Side-chain substitutions in a minibinder against a hydrogenase maturation protease

A tryptophan flanked by leucines and an aspartate marks one end of the binding site on this hydrogenase maturation protease from Cytophagales. From there the site runs past an acidic helix to loops bearing tyrosines and an arginine. All structures and outcomes described here are a model's predictions, plausible but untested by experiment.

Target sequence: MNTLKTNKTLMIGIGNYGRSDDALGWKFIDTFVSHDDLFDFEYRYQLQIEDADLISQYDHVIFVDASREQYRNGFSFHVCEPSPSSSFTTHELKPEMVLWLTWDLFGKKPKAHTMAISGKQWKLQHGLSRKAQENFNKAVTYFIAYINKLEHVPVS

Starting binder: MIKFFKKLDSDEAEEIFEEIVELIKEFRAFFKEQDKIMRMQHKVLRELMEENGEDDGELLEEFEEFNEEQFEIRFGLFMLYFELRKR

Structure prediction before any mutation:
């Protein structure tokens, strides 16, 4: 039984189940929902400004999203740092900006990572492309190992 | 809208800024029902993927339109916040 502090990791799956490889984030969350002793889970089509409030309630947040970037191993799991951007350069609220808002609005700076999984198809179609499924499987295998490390961190 | 806020003096801008900050803080509480809607949409789309239903295309587009409209309202608020914060 974990304490409240050990249950303070939020996973947010970003994407769209009906748009081919854009389902990667939501399917990743679906794969790990049985680990609700370690994680809280949320699904989003896109991040929104009020997610800064949600995120402020956690010590750690993991964003999971499909990426148009073709990573060498099919995915990237990397630290996500808060970073403000020009208000008019994109029509998108990126994880880095939501983290910046979390700090600016609520004075909280949780640790953050992004699990970015390479995708190739974005059309209105159910199911992952063959390549995206391969990348997904690699990301899942990696994350299982990551979870095991978190559960076995030595207590001094 | 942006022209309107550029005409405000610093006291007026600060008051509007503070109101926007409070609105953002309350969006989370207001949109707990939206979290339920999001989970419902996820469940529906997941079930449609399993059944391979023909009508899922129209429903998906309706979900997308609804969620995009909700995002646009919030993105507008974000842009306003960011512009006022830079003052």
């Amino acid at each position: 039984m974990n304490t409240l502090k050990t249950n303070k990791t939020l996973m947010i799956g970003i994407g769209n189940y009906g748009r081919s490889d854009d389902a990667l984030g939501w399917k990743f969350i679906d794969t790990f929902v049985s680990h609700d002793d370690l994680f809280d889970f949320e699904y989003r089509y896109q991040l929104q400004i009020e997610d800064a409030d949600l995120i402020s309630q956690y010590d750690h947040v993991i964003f999971v999203d499909a990426s148009r970037e073709q990573y060498r191993n099919g995915f990237s799991f990397h630290v996500c740092e808060p970073s403000p951007s020009s208000s008019f350069t994109t029509h998108e609220l990126k994880p880095e900006m939501v983290l910046w808002l979390t700090w600016d609005l609520f004075g909280k700076k949780p640790k953050a990572h992004t699990m970015a999984i390479s995708g190739k198809q974005w059309k209105l179609q159910h199911g992952l492309s063959r390549k995206a499924q391969e990348n997904f499987n690699k990301a899942v295998t990696y994350f299982i190992a990551y979870i095991n490390k978190l559960e076995h961190v030595p207590v001094s | 809208m942006i022209k309107f806020f550029k005409k405000l003096d610093s006291d007026e801008a600060e008051e509007i800024f503070e109101e926007i900050v409070e609105l953002i803080k309350e969006f989370r509480a207001f949109f707990k029902e939206q979290d339920k809607i999001m989970r419902m949409q996820h469940k529906v789309l997941r079930e449609l993927m399993e059944e391979n239903g023909e009508d899922d295309g129209e429903l998906l587009e309706e979900f997308e339109e609804f969620n995009e409209e909700q995002f646009e309202i919030r993105f507008g608020l974000f842009m306003l916040y960011f512009e006022l914060r830079k003052r």

The 87-residue binder lay against the target with its second and third helices. Each mutant was made from, and compared with, the best design so far, called the reference.

1. Y81H was predicted to diminish binding. Like the tyrosine, the histidine in helix 3 lay against target W100, L101 and L105 and hydrogen-bonded to D104. The contacts therefore did not explain the result, although a smaller, more polar ring may cover this hydrophobic patch less well.

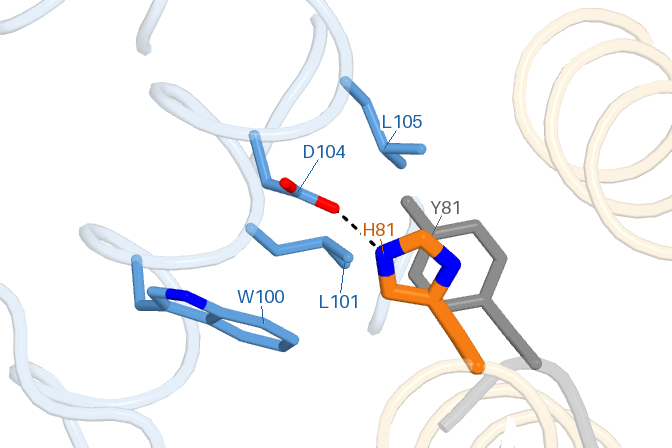
Y81H, with the old side chain gray, the new one orange, and target W100, L101, D104 and L105 blue. The close-ups each come from a single predicted structure, whose polar contacts are dashed; only those that persist from model to model count as bonds in the text.

2. Together, R28Q, L48K, R74Q and F78Q greatly diminished predicted binding. In the reference, binder R74 formed a salt bridge with target E50, and binder F78 nestled against target L93, M97 and L101. Glutamine supplies neither the charge nor the hydrophobic ring, but the mutant could not be placed reliably and no single cause could be assigned.

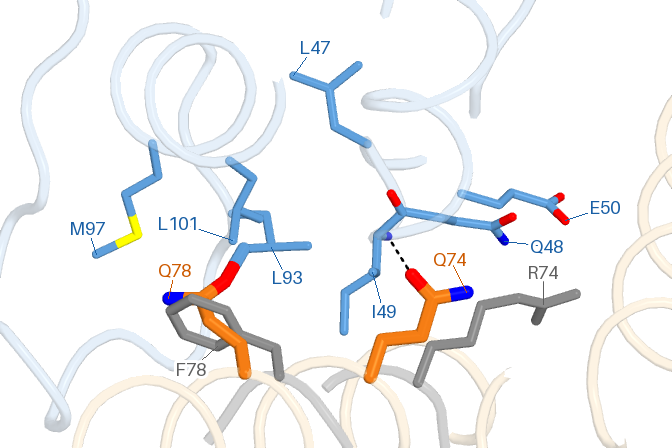
F78Q and R74Q near target I49, E50, L93, M97 and L101.

3. Modelled binding diminished with E64Q. The glutamate in helix 3 had hydrogen-bonded to target N16 and paired with R19, whereas glutamine only grazed them. Since the two side chains are similar in size, the charge probably mattered.

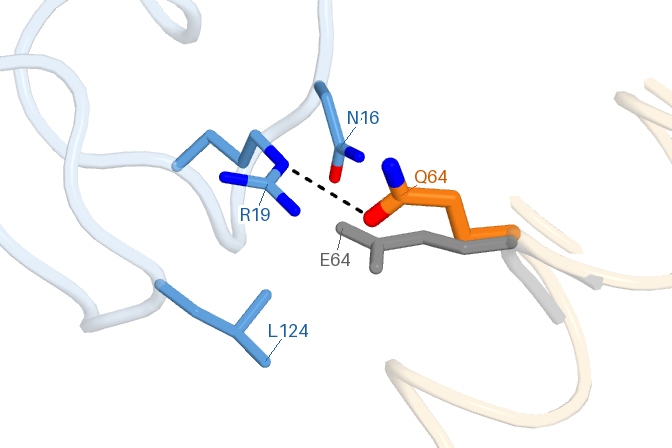
E64Q beside target N16, R19 and L124.

4. The combination I2L, F27L, F71Y and F75M was predicted to diminish binding. Binder Y71 gained hydrogen bonds to the backbone of target E92 and L93. However, position 27 lost target I49, and position 75 exchanged target H91 and E92 for T90. Losing two aromatic rings may have outweighed the new bonds.

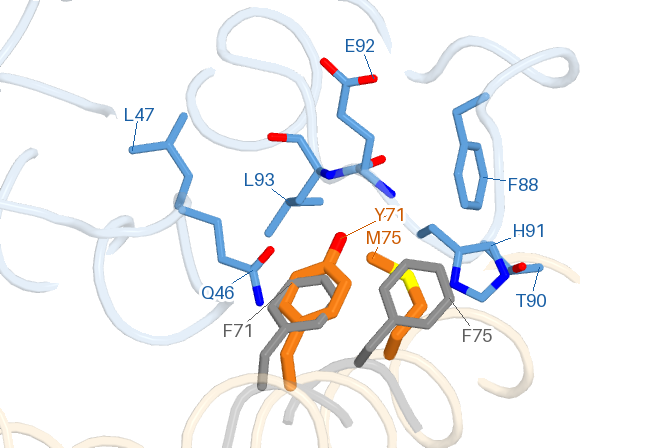
F71Y and F75M with target Q46, T90, H91, E92 and L93.

5. Y81W diminished computed binding. Tryptophan kept neither the tyrosine's packing against target W100, L101 and L105 nor its hydrogen bond to D104. Taken with the histidine mutant, this suggested that tyrosine's size and shape suited the patch.

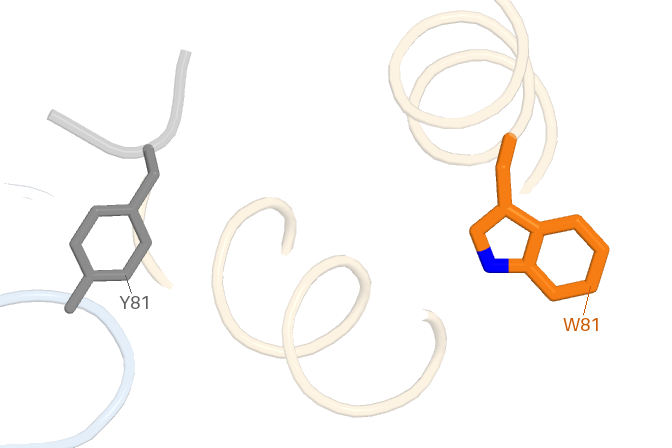
Y81W, with the old binder laid onto the new pose and no target residue close enough to draw.

6. E72F was expected to diminish binding. The glutamate in helix 3 had rested against target H91 and hydrogen-bonded to it. Phenylalanine, which cannot make that bond, found no lasting partner, so this position appeared to need a polar group.

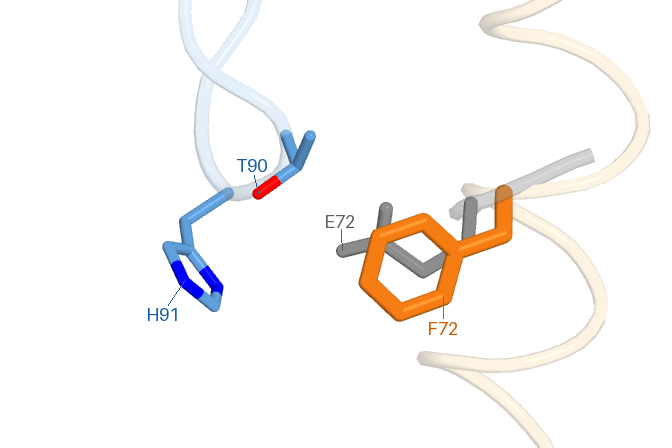
E72F near target T90 and H91.

7. The charge reversal E64R was predicted to diminish binding. It removed the hydrogen bond to target N16 and set a positive charge beside R19, its former salt-bridge partner. Binder E61 paired with target R19 instead, apparently without making up the loss.

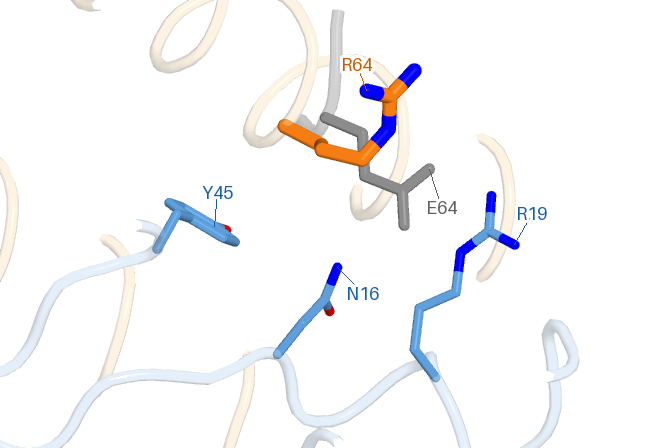
E64R with target N16, R19 and Y45.

8. With I24V, R28K, M49I and F71M, predicted binding diminished sharply. In the reference, binder I24 touched target I49 and L105, binder M49 touched target Y17 and H126, and binder F71 touched target Q46 and H91. Several patches may have loosened at once, but there was no dependable model of the complex to show it.

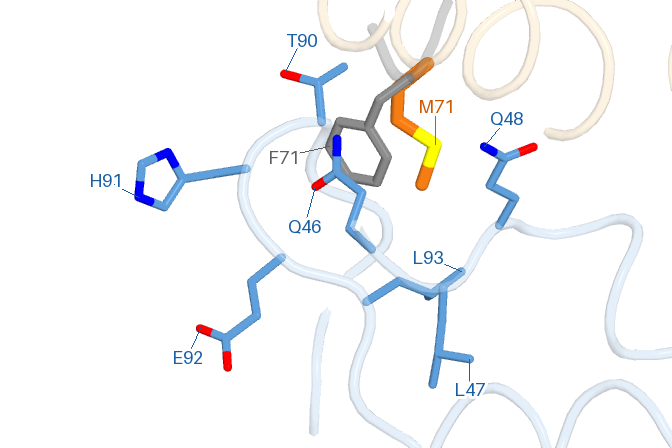
F71M among target Q46, Q48, H91, E92 and L93.

9. H42M was predicted to boost binding, and this mutant became the reference. The histidine in helix 2 had contacted target Y17, W26 and Y43 and hydrogen-bonded to D30. Methionine gave up that bond and settled against target N16, Y17 and W26, where a flexible, nonpolar chain may have fitted the aromatic rings better. Farther along the interface, binder V21 and I24 gained contact with target F106.

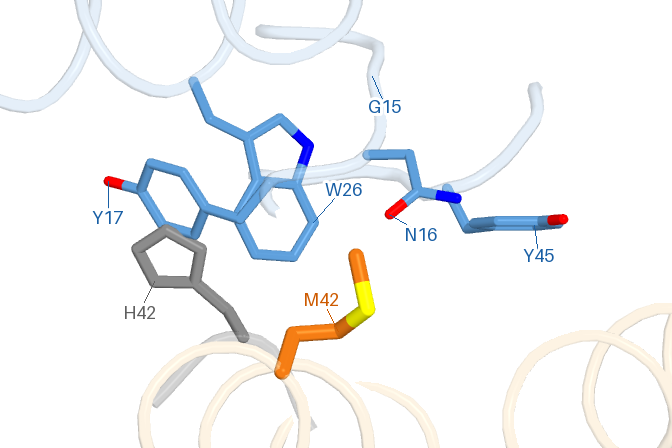
H42M near target N16, Y17 and W26, with the old binder laid onto the new pose.

10. Shortening a binder side chain by E50D diminished modelled binding. This helix 2 residue left target H126 to touch and hydrogen-bond to Y17, while binder V21 and I24 lost target F106. The new bond may not have repaid the packing lost.

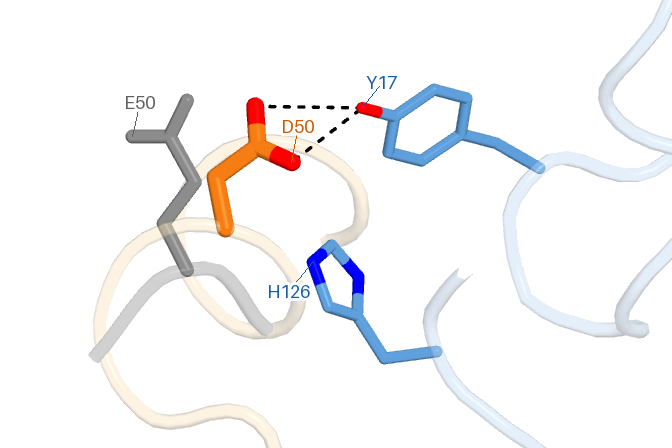
E50D near target Y17 and H126, with the old binder laid onto the new pose.

11. M1L, G57M, E68N and F78Y were together predicted to diminish binding greatly. Binder Y78 kept the phenylalanine's hydrophobic neighbours and added hydrogen bonds to the backbone of target P84 and M97, while binder M57 leaned on target L124. These gains did not explain the outcome. Burying a hydroxyl can be costly, but F78Y was not tested alone.

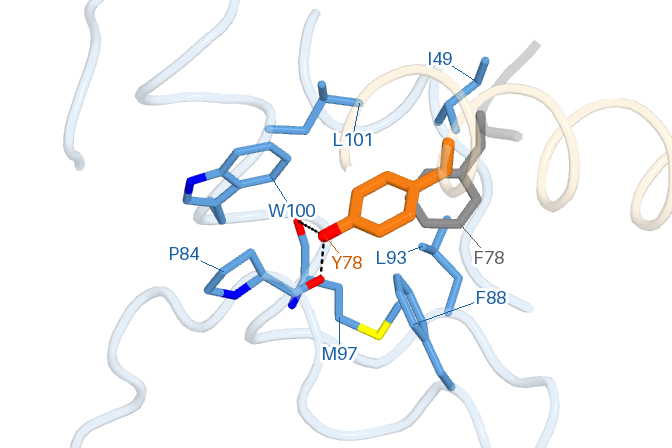
F78Y among target I49, P84, F88, L93, M97, W100 and L101.

12. R74Q alone greatly diminished computed binding. Glutamine hydrogen-bonded to target Q48 and the backbone of I49, but the arginine's salt bridge to target E50 was gone. Neutral hydrogen bonds seemed a poor replacement for a positive charge facing this acidic helix, even though binder R28 took up a bridge to target E50.

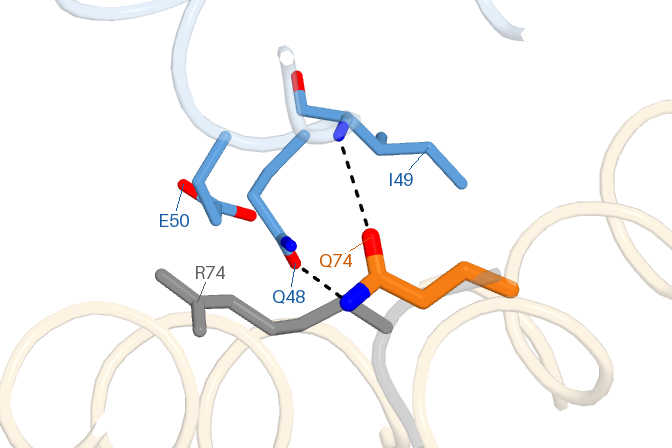
R74Q beside target Q48, I49 and E50.

13. The mutant carrying F4W, K43L, R74H and F78Q showed greatly diminished predicted binding. No trustworthy bound arrangement emerged. Binder positions 4 and 43 had made no lasting target contact, so the likelier causes were the loss of the arginine facing target E50 and of the ring facing target L93, M97 and L101.

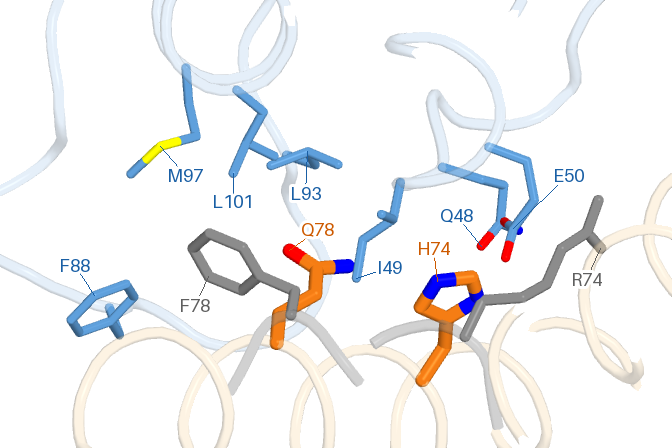
F78Q and R74H near target E50, F88, L93, M97 and L101.

14. R28Q, F31N, F78D and R85H were expected to diminish binding severely. Binder R28 and R85 had formed salt bridges with target D53 and D104, respectively, and aspartate at 78 would bring a charge into hydrophobic surroundings. Any of these changes could have contributed, but the mutant's position on the target remained uncertain.

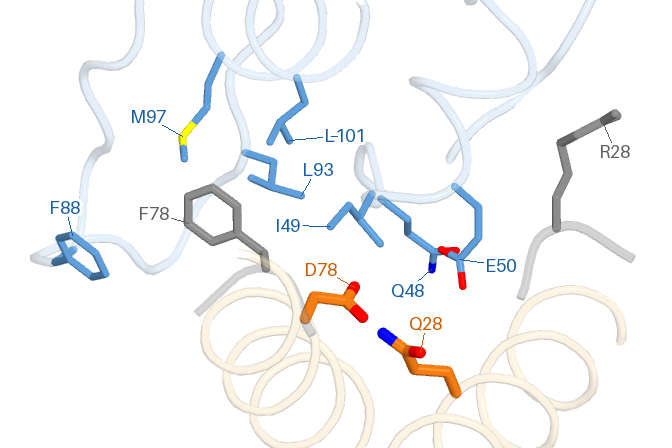
F78D and R28Q with target I49, E50, L93, M97 and L101.

15. M49L was predicted to diminish binding. The methionine, late in helix 2, had reached target G18, L124 and Q125, whereas leucine held no stable contact. The branched side chain was probably too short in this pose.

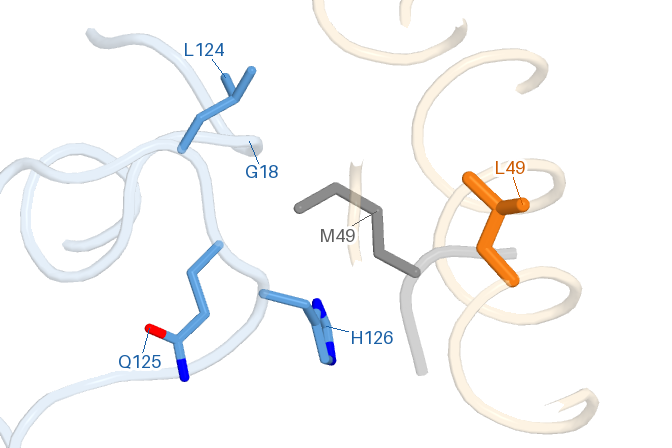
M49L near target G18, L124, Q125 and H126.

16. Combining F4Y, F5L, R28E and L77Q greatly diminished modelled binding. Glutamate at 28 would repel target D53, the arginine's former partner, and glutamine at 77 would offer target I49 a polar neighbour. The helix 1 substitutions might also have disturbed the binder's fold. Without a reliable complex, these explanations could not be separated.

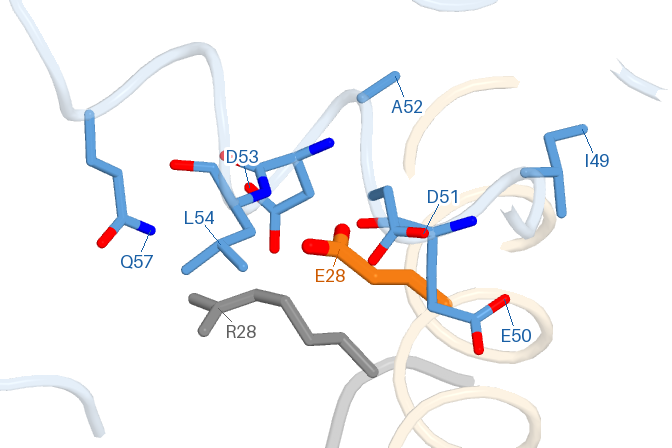
R28E near target E50, D53 and L54, with the mutant laid onto the earlier design's pose.

17. R28I, M49L, E50D and E54N were together predicted to boost binding, and all four passed into the reference. The binder shifted on the target. Position 28 traded its salt bridge with target D53 for packing against I49, E50 and F106. Binder L49 and D50 both met target Y17, the aspartate with a hydrogen bond. In the binder's loop, N54 touched target Q125 and bonded to the backbone of H126, where glutamate had lacked a partner. Because M49L and E50D had each been unfavourable alone, the gain presumably came from the other substitutions or from the combination in its new pose.

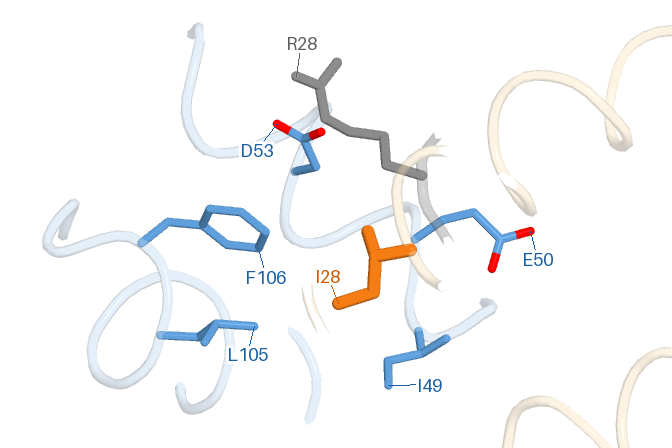
R28I near target I49, E50, D53 and F106, with the old binder laid onto the new pose.

18. F63M diminished predicted binding. The phenylalanine in helix 3 had lain against target Y45, and methionine did not maintain the contact. A flat ring probably matched the tyrosine better than a flexible chain did.

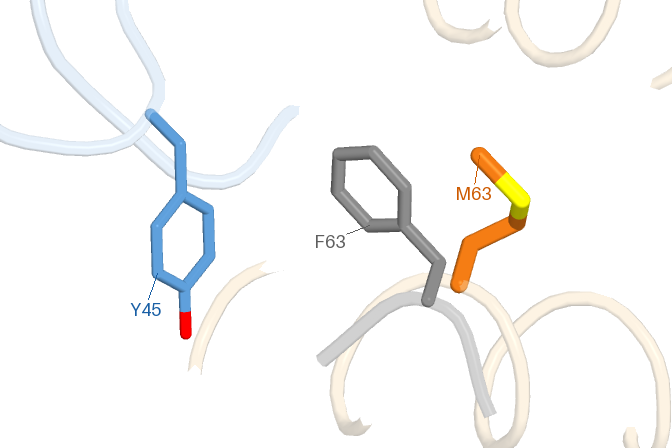
F63M beside target Y45.

The best design was mutant 17, which carried R28I, H42M, M49L, E50D and E54N. Its interface was modelled with confidence, and it was predicted to bind far better than the starting binder.

Final binder: MIKFFKKLDSDEAEEIFEEIVELIKEFIAFFKEQDKIMRMQMKVLRELLDENGNDDGELLEEFEEFNEEQFEIRFGLFMLYFELRKR

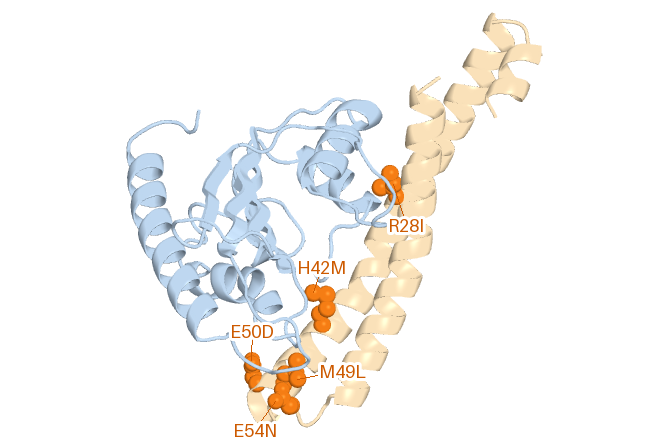
The final complex, with the target pale blue, the binder pale orange and the side chains that differ from the start as orange spheres.

The predictions favoured a binder whose third helix matched the target's charges and covered its hydrophobic patches. Single substitutions gave the strongest support to arginine at 74, facing target E50. They also supported glutamate at 64 for target N16 and R19, glutamate at 72 for target H91, phenylalanine at 63 for target Y45, and tyrosine at 81 for the patch around target W100 and D104. Phenylalanine at 78, against target L93, M97 and L101, also appeared important, although it was only ever changed alongside other residues.

On the second helix and the following loop, the predictions favoured methionine at 42 against target W26 and, as a set, binder I28, L49, D50 and N54. They argued against neutralizing position 74, neutralizing or reversing the charge at 64, putting polar groups at 78, and exchanging the tyrosine at 81 for a smaller or larger ring. An extra hydrogen bond was no assurance of better predicted binding when packing or a salt bridge was lost with it.